The antibody Fv studied here covered a patch of strands, a helix and neighbouring loops on a bacterial PsbP C-terminal domain-containing protein. Every structure, and every gain, loss or tie in binding, is a computational estimate rather than a measurement.

Target sequence: MQRCSTGRLLLYLLISGLITLQGCSAKEQSMQGMKVGLHIDAVLEFVTEYPLDWSKDRRVVYGTNDGEVRWTYPDDAKIMLRVLSYERPAEISSPAQRLTRELPDYPGQNILVSEKELLPAGEAVHLTAQTPKADVEAYQLTTTSRNYTIALIVPRETLAEYKVMMSEIIQSFNFVE

Starting Fv: VH: EVQLVESGGGLVQPGGSLRLSCAASGFTLSDHIMHWVRQAPGKGLEWVASIVQSYGITSYADSVKGRFTISADTSKNTAYLQMNSLRAEDTAVYYCARHQFQRLLYWGQGTLVTVSS VL: DIQMTQSPSSLSASVGDRVTITCRASQSTNRLPAWYQQKPGKAPKLLIYSASNLQSGVPSRFSGSRSGTDFTLTISSLQPEDFATYYCQQGGIFTLTFGQGTKVEIK

Backbone model:
């Protein structure tokens, strides 16, 4: 049974033909009250704000503009914000096929693709995925020459708790002008 | 906690110069987008300039380009606005503010600049 | 180059009234505005960010919404402390644009 939190919308599940109302909901996460860092990346060509207390790990492929930045929650590496950037392939993949290749550490994705959203950085495809290891919320963008994916990876069955946080982060994401 | 304190406002003649300071505490100023926003008496808010010191990025509103310079001193955790060639229309309360997720969550109390003969 | 046009420039209302303020972007934009309240002699106070998210500590009678290039701030039941000037704001990474302001006065 989950711990109750105040001021949150309760998620109700229909179970076995009976409606069971849970008196508790998962705690919703947001950036309000958190310390915020700013990341500006001249090589990967993006800017974003992020939770300052999270650990940053940046990897750029030598001799290229391809790479990623990962921010992991202190004491729980299962919670991660990731920005991935790489040269756009000549062959066009579906959004789901693209996400599958972008998440090699999370095989067995059950992917739901939403309609495109207009973000500050441009049009993005919004995806969610359930995997045996984690749940994922992702936004895929494509420039003339590059693919970008911004993903929040969280423990299984906790994605709803991070919807507000992901919305706040993605509103801060943009390309370096 | 997070605090921003402006200083350096005062009376100055047209064509004169003045330097404003924004002292920050509770965070490292050089790692954030800092803004100057002004408000002429009885008028609305107008963005003036921005800086991200650690990345060496500055930007300016067209109304102040070439006359105003935004800067920061990491050792003093303070941002500055150097205002040259002042005009009567530069008369305003000047606020500094810190950017967070496309919003200005933290504001100073403002410092008044009056440009008159 | 994007302008934010606020309307009305002022309004008169009574305690308990529903108040609506509109901010329109001059061009289609993918950026979501913030809303600020300012009382005389005070710095602006953030109310709403990303068009509809309520800042912590702001009363729930404040809400924001978007329809195309139109962004709306609504006060569902005006209180005595809500008489102030309201500004919308949007911006890119390093630049900001404010609306002209809407003064809400006692009728």
């Amino acid at each position: 049974m989950q711990r109750c939190s105040t001021g949150r919308l309760l998620l109700y599940l229909l179970i076995s033909g009976l409606i069971t109302l849970q008196g508790c909901s998962a705690k919703e996460q947001s950036m309000q009250g958190m310390k915020v860092g700013l990341h500006i990346d001249a090589v990967l060509e993006f800017v974003t704000e992020y939770p300052l207390d999270w650990s940053k790990d940046r990897r750029v492929v030598y001799g290229t503009n391809d790479g990623e930045v990962r921010w992991t929650y202190p004491d729980d590496a299962k919670i991660m914000l990731r920005v991935l950037s790489y040269e756009r392939p000549a062959e066009i993949s579906s959004p789901a096929q693209r996400l599958t290749r972008e998440l090699p550490d999370y095989p067995g994705q059950n992917i739901l693709v939403s309609e495109k959203e207009l973000l500050p950085a441009g049009e993005a495809v919004h995806l969610t995925a359930q995997t045996p290891k984690a749940d994922v919320e992702a936004y895929q963008l494509t420039t003339t020459s590059r693919n970008y994916t911004i993903a929040l990876i969280v423990p299984r069955e906790t994605l709803a708790e991070y919807k507000v946080m992901m919305s706040e982060i993605i509103q801060s994401f943009n390309f370096v002008e | 906690e997070v605090q921003l304190v402006e200083s350096g406002g005062g009376l100055v003649q047209p064509g004169g110069s003045l330097r404003l300071s924004c002292a920050a505490s509770g965070f490292t100023l050089s790692d954030h987008i800092m803004h100057w926003v002004r408000q002429a008496p009885g008028k609305g808010l107008e963005w003036v300039a921005s800086i991200v010191q650690s990345y060496g990025i500055t930007s300016y509103a067209d109304s102040v380009k070439g006359r105003f310079t935004i800067s920061a001193d990491t050792s003093k955790n303070t941002a500055y606005l150097q205002m040259n060639s002042l005009r009567a229309e530069d008369t305003a309360v000047y606020y500094c503010a810190r950017h967070q997720f496309q919003r200005l969550l933290y504001w100073g109390q403002g410092t008044l600049v009056t440009v008159s003969s | 180059d994007i302008q934010m046009t606020q309307s009305p420039s002022s309004l008169s209302a009574s305690v308990g009234d529903r108040v609506t303020i509109t901010c329109r972007a001059s061009q289609s934009t993918n950026r979501l505005p913030a809303w600020y309240q300012q009382k005389p002699g005070k710095a602006p106070k953030l109310l709403i960010y990303s068009a509809s998210n309520l800042q912590s500590g702001v009363p729930s009678r404040f809400s924001g919404s978007r329809s195309g290039t139109d962004f709306t701030l609504t006060i569902s039941s005006l209180q005595p402390e809500d008489f102030a000037t309201y500004y919308c704001q949007q911006g890119g990474i390093f630049t900001l644009t404010f609306g002209q302001g809407t003064k809400v006065e006692i009728k």

Numbering runs sequentially along each chain. Antibody residues are marked VH or VL, and unmarked residues belong to the target. Each variant was built on the reference, the best design up to that point.

## VH Q100F/Q102R

In CDR-H3, VH Gln100 packed on Val36, while VH Gln102 lay against Gln171 and hydrogen-bonded to its backbone. The Fv with Q100F/Q102R was a weaker predicted hit than the reference. It had no reliable pose. Two bulkier side chains may have crowded the loop, but neither could be blamed alone.

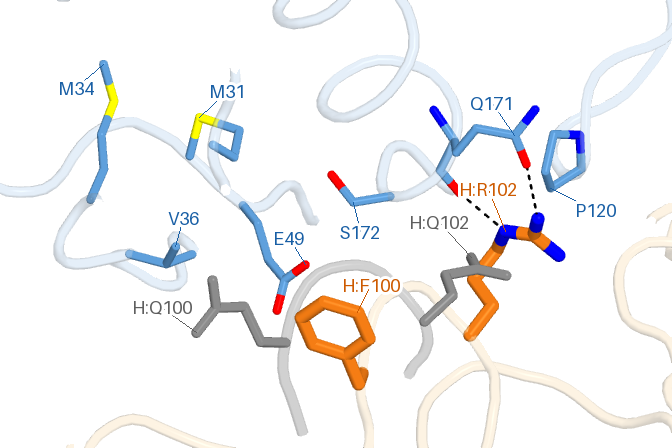
VH Q100F/Q102R near Val36, Glu49 and Gln171, with old side chains gray, new ones orange and target residues blue. The close-ups each come from a single predicted structure, whose polar contacts are dashed; a bond that most other predictions lack is treated as absent in the text.

## VH Y55N/VL S56D

VH Tyr55 in CDR-H2 hydrogen-bonded to the backbone of Leu38 and Ile40 and packed on Ile40. The backbone of VL Ser56 in CDR-L2 bonded to Gln32. This variant was predicted to be a better binder and became the reference.

VH Asn55 kept the Leu38 bond, and VL Asp56 packed on Gln32. The pose shifted, giving up some contacts but bringing VH Asp31 and VH His32 onto Lys35. The new salt bridge from VH Asp31 may explain the gain, though the two changes were not separated.

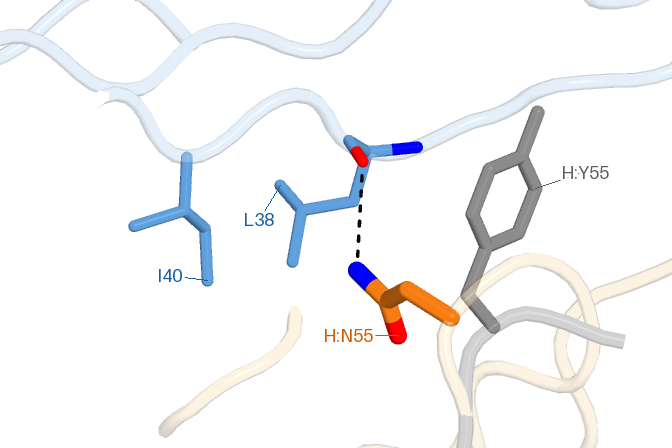
VH Y55N beside Leu38 and Ile40, with the old binder laid onto the new pose.

## VH S54G/VL I93L

VH Ser54 grazed Gly37, Leu38 and Leu52, and VL Ile93 in CDR-L3 packed on Leu38 and Glu49. Versus the reference, the pair was predicted to bind far worse. No dependable pose emerged. Glycine may have loosened CDR-H2, or leucine's different branching may have fitted poorly.

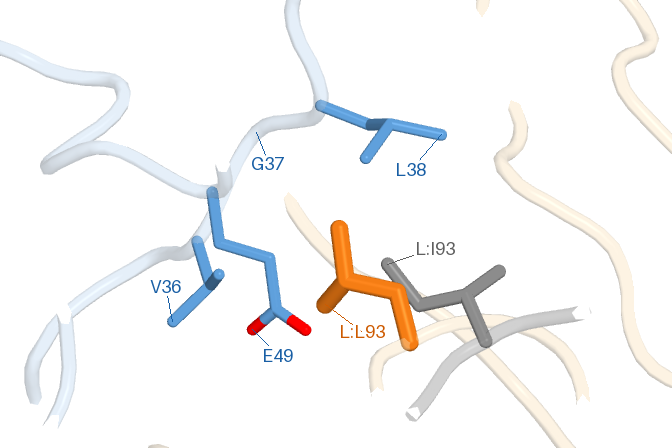
VL I93L near Leu38 and Glu49, with the variant laid onto the earlier pose.

## VH I57V/Q100E

VH Ile57 packed on Ile40. VH Gln100 now rested on Gln32 and hydrogen-bonded to the backbone of Met31 and Met34. The Fv with I57V/Q100E was a stronger predicted hit, and both changes were carried forward.

The shorter VH Val57 only brushed Ile40 in this model. VH Glu100 bonded to the Gly33 backbone, while VH His99 gained packing on Val36 and VH Phe101 on Tyr50. A carboxylate accepts backbone hydrogen bonds well, which may have reseated CDR-H3.

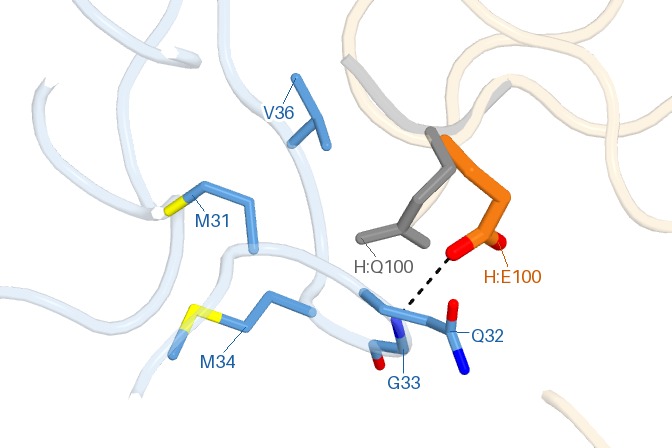
VH Q100E beside the target stretch from Met31 to Val36.

## VL Q55S

VL Gln55 in CDR-L2 made only glancing contact with Gln32. The Q55S variant was modelled as a better binder and became the reference. Serine made no lasting target contact, but neighbouring VL Asp56 regained packing on Gln32. The benefit was probably indirect, with the smaller side chain letting the loop settle.

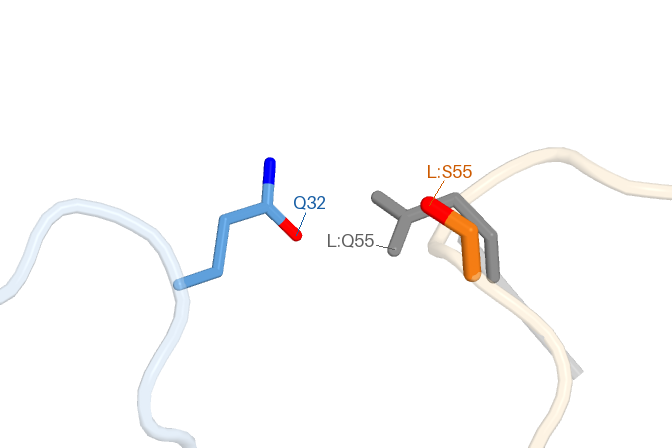
VL Q55S near Gln32.

## VH R103N/Y106T

VH Arg103 formed a salt bridge with Glu168 on the helix, and VH Tyr106 skimmed Gln32. Versus the reference, R103N/Y106T was expected to bind far worse. VH Asn103 hydrogen-bonded to Gln32 instead, VH Thr106 made no steady contact, and VH Phe101 lost Ile169. Losing the charge pair was a plausible cause, although removing the tyrosine may also have mattered.

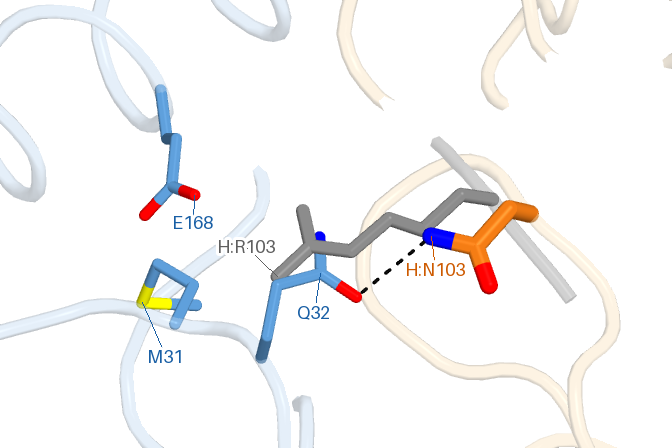
VH R103N with Met31, Gln32 and Glu168.

## VH I33L

VH Ile33 in CDR-H1 packed on Val36. The Fv with I33L was a much weaker predicted hit and could not be placed with confidence. Since the two side chains are equally large and similarly hydrophobic, isoleucine's branch near the backbone probably mattered.

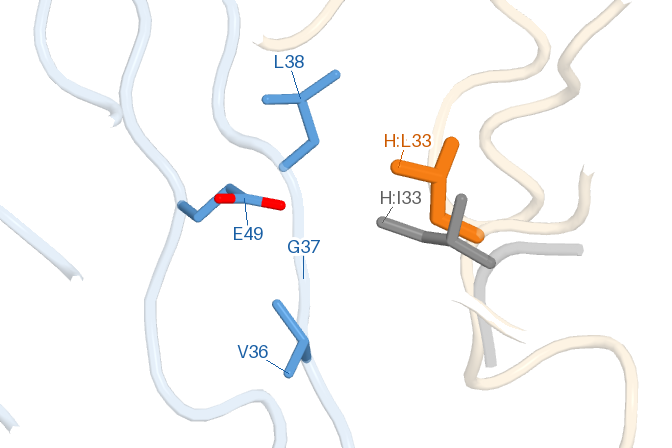
VH I33L near Val36 and Leu38.

## VH F101L

VH Phe101 sat among Met31, Val36, Glu49, Tyr50, Glu168 and Ile169. The F101L variant was predicted to be a far worse binder than the reference. Its pose was uncertain. Leucine probably could not span the gap between strands and helix as the broad ring did.

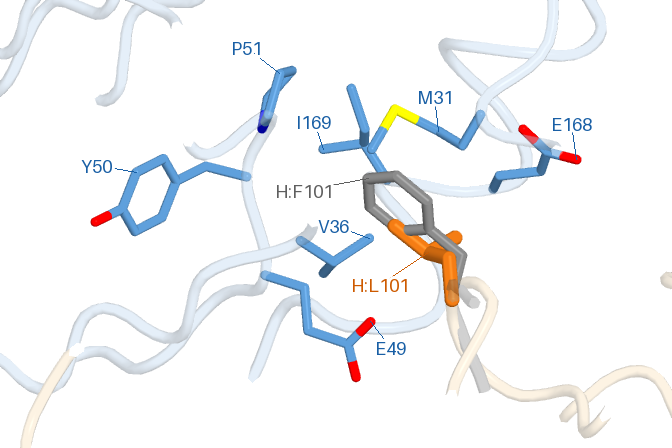
VH F101L amid Met31, Val36, Glu49, Tyr50, Glu168 and Ile169.

## VH E100Q

VH Glu100 packed on Gln32 and bonded to the Gly33 backbone. Versus the reference, the reversion to glutamine was computed to bind far worse. VH Gln100 turned to the Met31 backbone and Val36, while VH Ile33, VH His99 and VH Phe101 each lost a packing contact. This single change supported glutamate's part in the earlier gain, perhaps through positioning the loop.

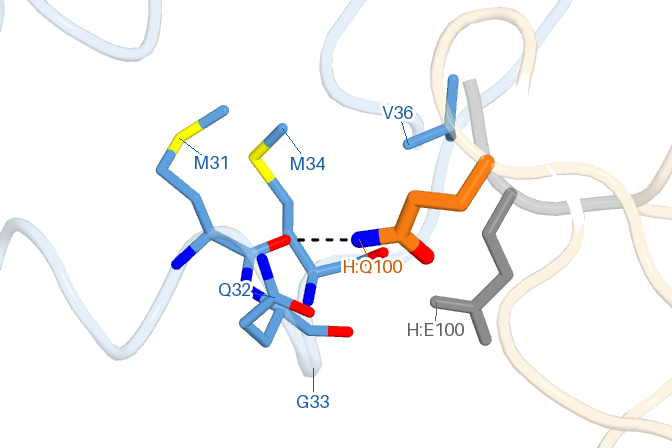
VH E100Q beside Met31, Gln32, Gly33 and Val36.

## VL N30R

VL Asn30 in CDR-L1 lay against Leu118, Leu119 and Pro120 and hydrogen-bonded to the Leu119 backbone. The Fv with N30R was a much weaker predicted hit. Arginine kept only the Leu118 contact, suggesting that a long, charged side chain could not nestle against this nonpolar loop.

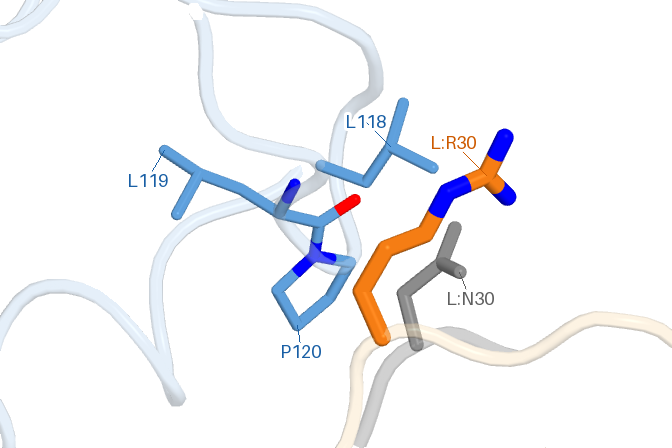
VL N30R against Leu118, Leu119 and Pro120.

## VH Q102N

VH Gln102 packed on Ser172 and bonded to its backbone, while its own backbone bonded to Glu49. The Q102N variant was predicted to be about as good a binder as the reference, which stayed unchanged. Asparagine kept the Glu49 bond and traded Ser172 for hydrogen bonds to Glu168, apparently an even exchange.

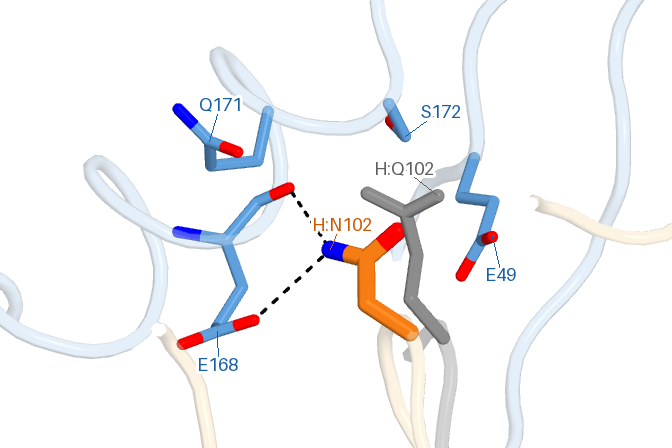
VH Q102N with Glu49, Glu168 and Ser172.

## VH F101L/Q102N

VH Phe101 bridged strands and helix, and VH Gln102 linked Glu49 and Ser172. Versus the reference, the double change was expected to bind far worse. It gave no trustworthy pose. As Q102N alone had been neutral, the missing ring was the likely cause.

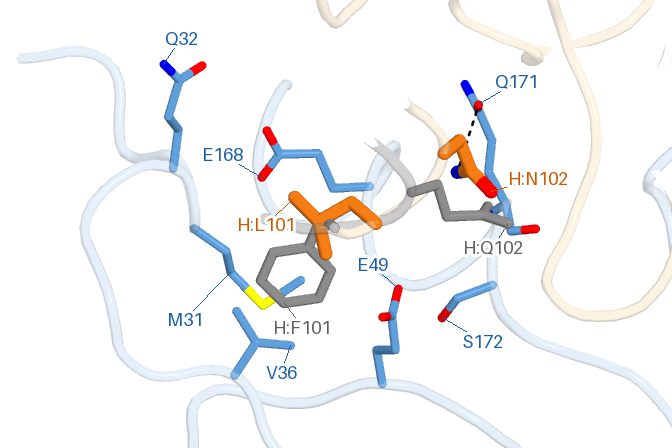
VH F101L/Q102N near Val36, Glu49, Glu168 and Ser172.

## VH V57I/VL R31Y

VH Val57 packed on Ile40 in the reference. VL Arg31 packed on Pro120 and bonded to the Gln171 backbone. The Fv with both changes was a weaker predicted hit.

VH Ile57 still met Ile40. VL Tyr31 kept Pro120 but bonded to Asn174 instead, and VL Leu32 also lost its bond to Gln171. A looser light-chain hold on the helix may explain the drop, though neither change was tried alone.

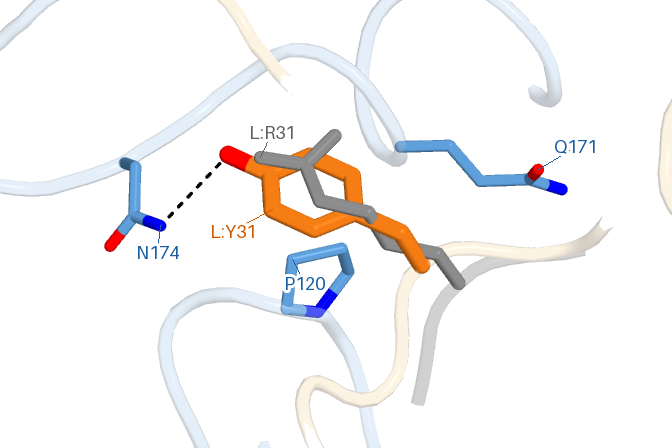
VL R31Y with Pro120, Gln171 and Asn174.

## VH E100Q/F101L

VH Glu100 held Gln32 and Gly33, next to the widely packed ring of VH Phe101. This variant was modelled as a far worse binder than the reference. VH Gln100 touched only Val36. VH Leu101 retained Met31, Glu49 and Glu168 but lost Val36, Tyr50 and Ile169, and the CDR-H1 contacts with Lys35 disappeared. Each change had been costly alone, and neither compensated for the other.

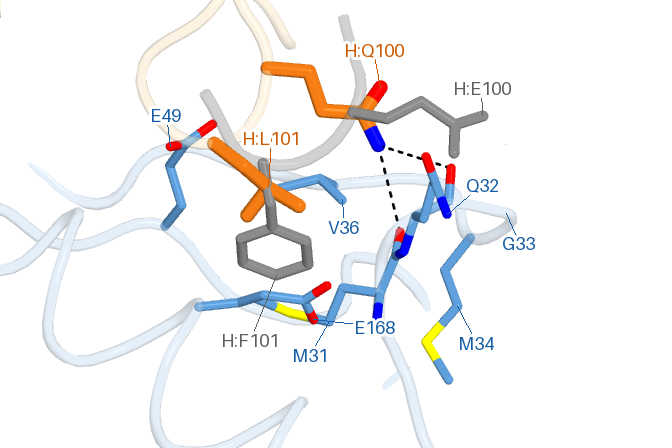
VH E100Q/F101L near Gly33, Val36, Glu49 and Glu168.

## The resulting design and its target

The best design carried VH Y55N/I57V/Q100E and VL Q55S/S56D. It was predicted to bind far better than the starting Fv, with a confidently modelled interface.

Final Fv: VH: EVQLVESGGGLVQPGGSLRLSCAASGFTLSDHIMHWVRQAPGKGLEWVASIVQSNGVTSYADSVKGRFTISADTSKNTAYLQMNSLRAEDTAVYYCARHEFQRLLYWGQGTLVTVSS VL: DIQMTQSPSSLSASVGDRVTITCRASQSTNRLPAWYQQKPGKAPKLLIYSASNLSDGVPSRFSGSRSGTDFTLTISSLQPEDFATYYCQQGGIFTLTFGQGTKVEIK

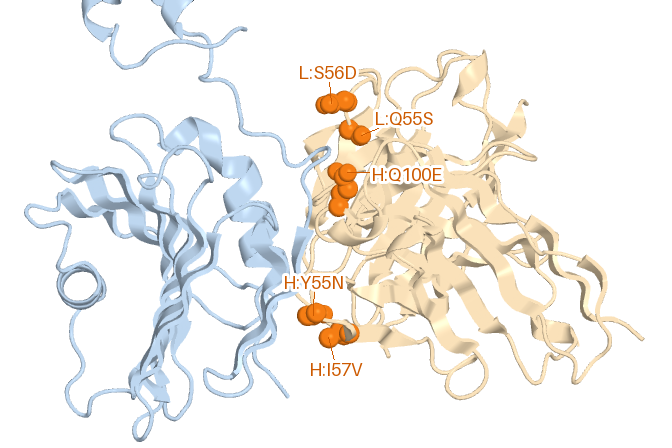
The final complex, with the target pale blue, the Fv pale orange and side chains that differ from the start as orange spheres.

Single changes showed that the predictions favored an aromatic ring at VH 101 between strands and helix, glutamate at VH 100 against the Gly33 backbone, and isoleucine at VH 33 on Val36. They also favored a short amide at VL 30 beside Leu119 and a small residue at VL 55. Either glutamine or asparagine served at VH 102.

With less certainty, they favored salt bridges from VH Arg103 to Glu168 and from VH Asp31 to Lys35, VL Arg31 reaching Gln171, and nonpolar cover over Leu38 and Ile40. The clearest things to avoid were leucine at VH 33 or VH 101, glutamine at VH 100 and arginine at VL 30. On this surface, even conservative changes could carry a large predicted cost.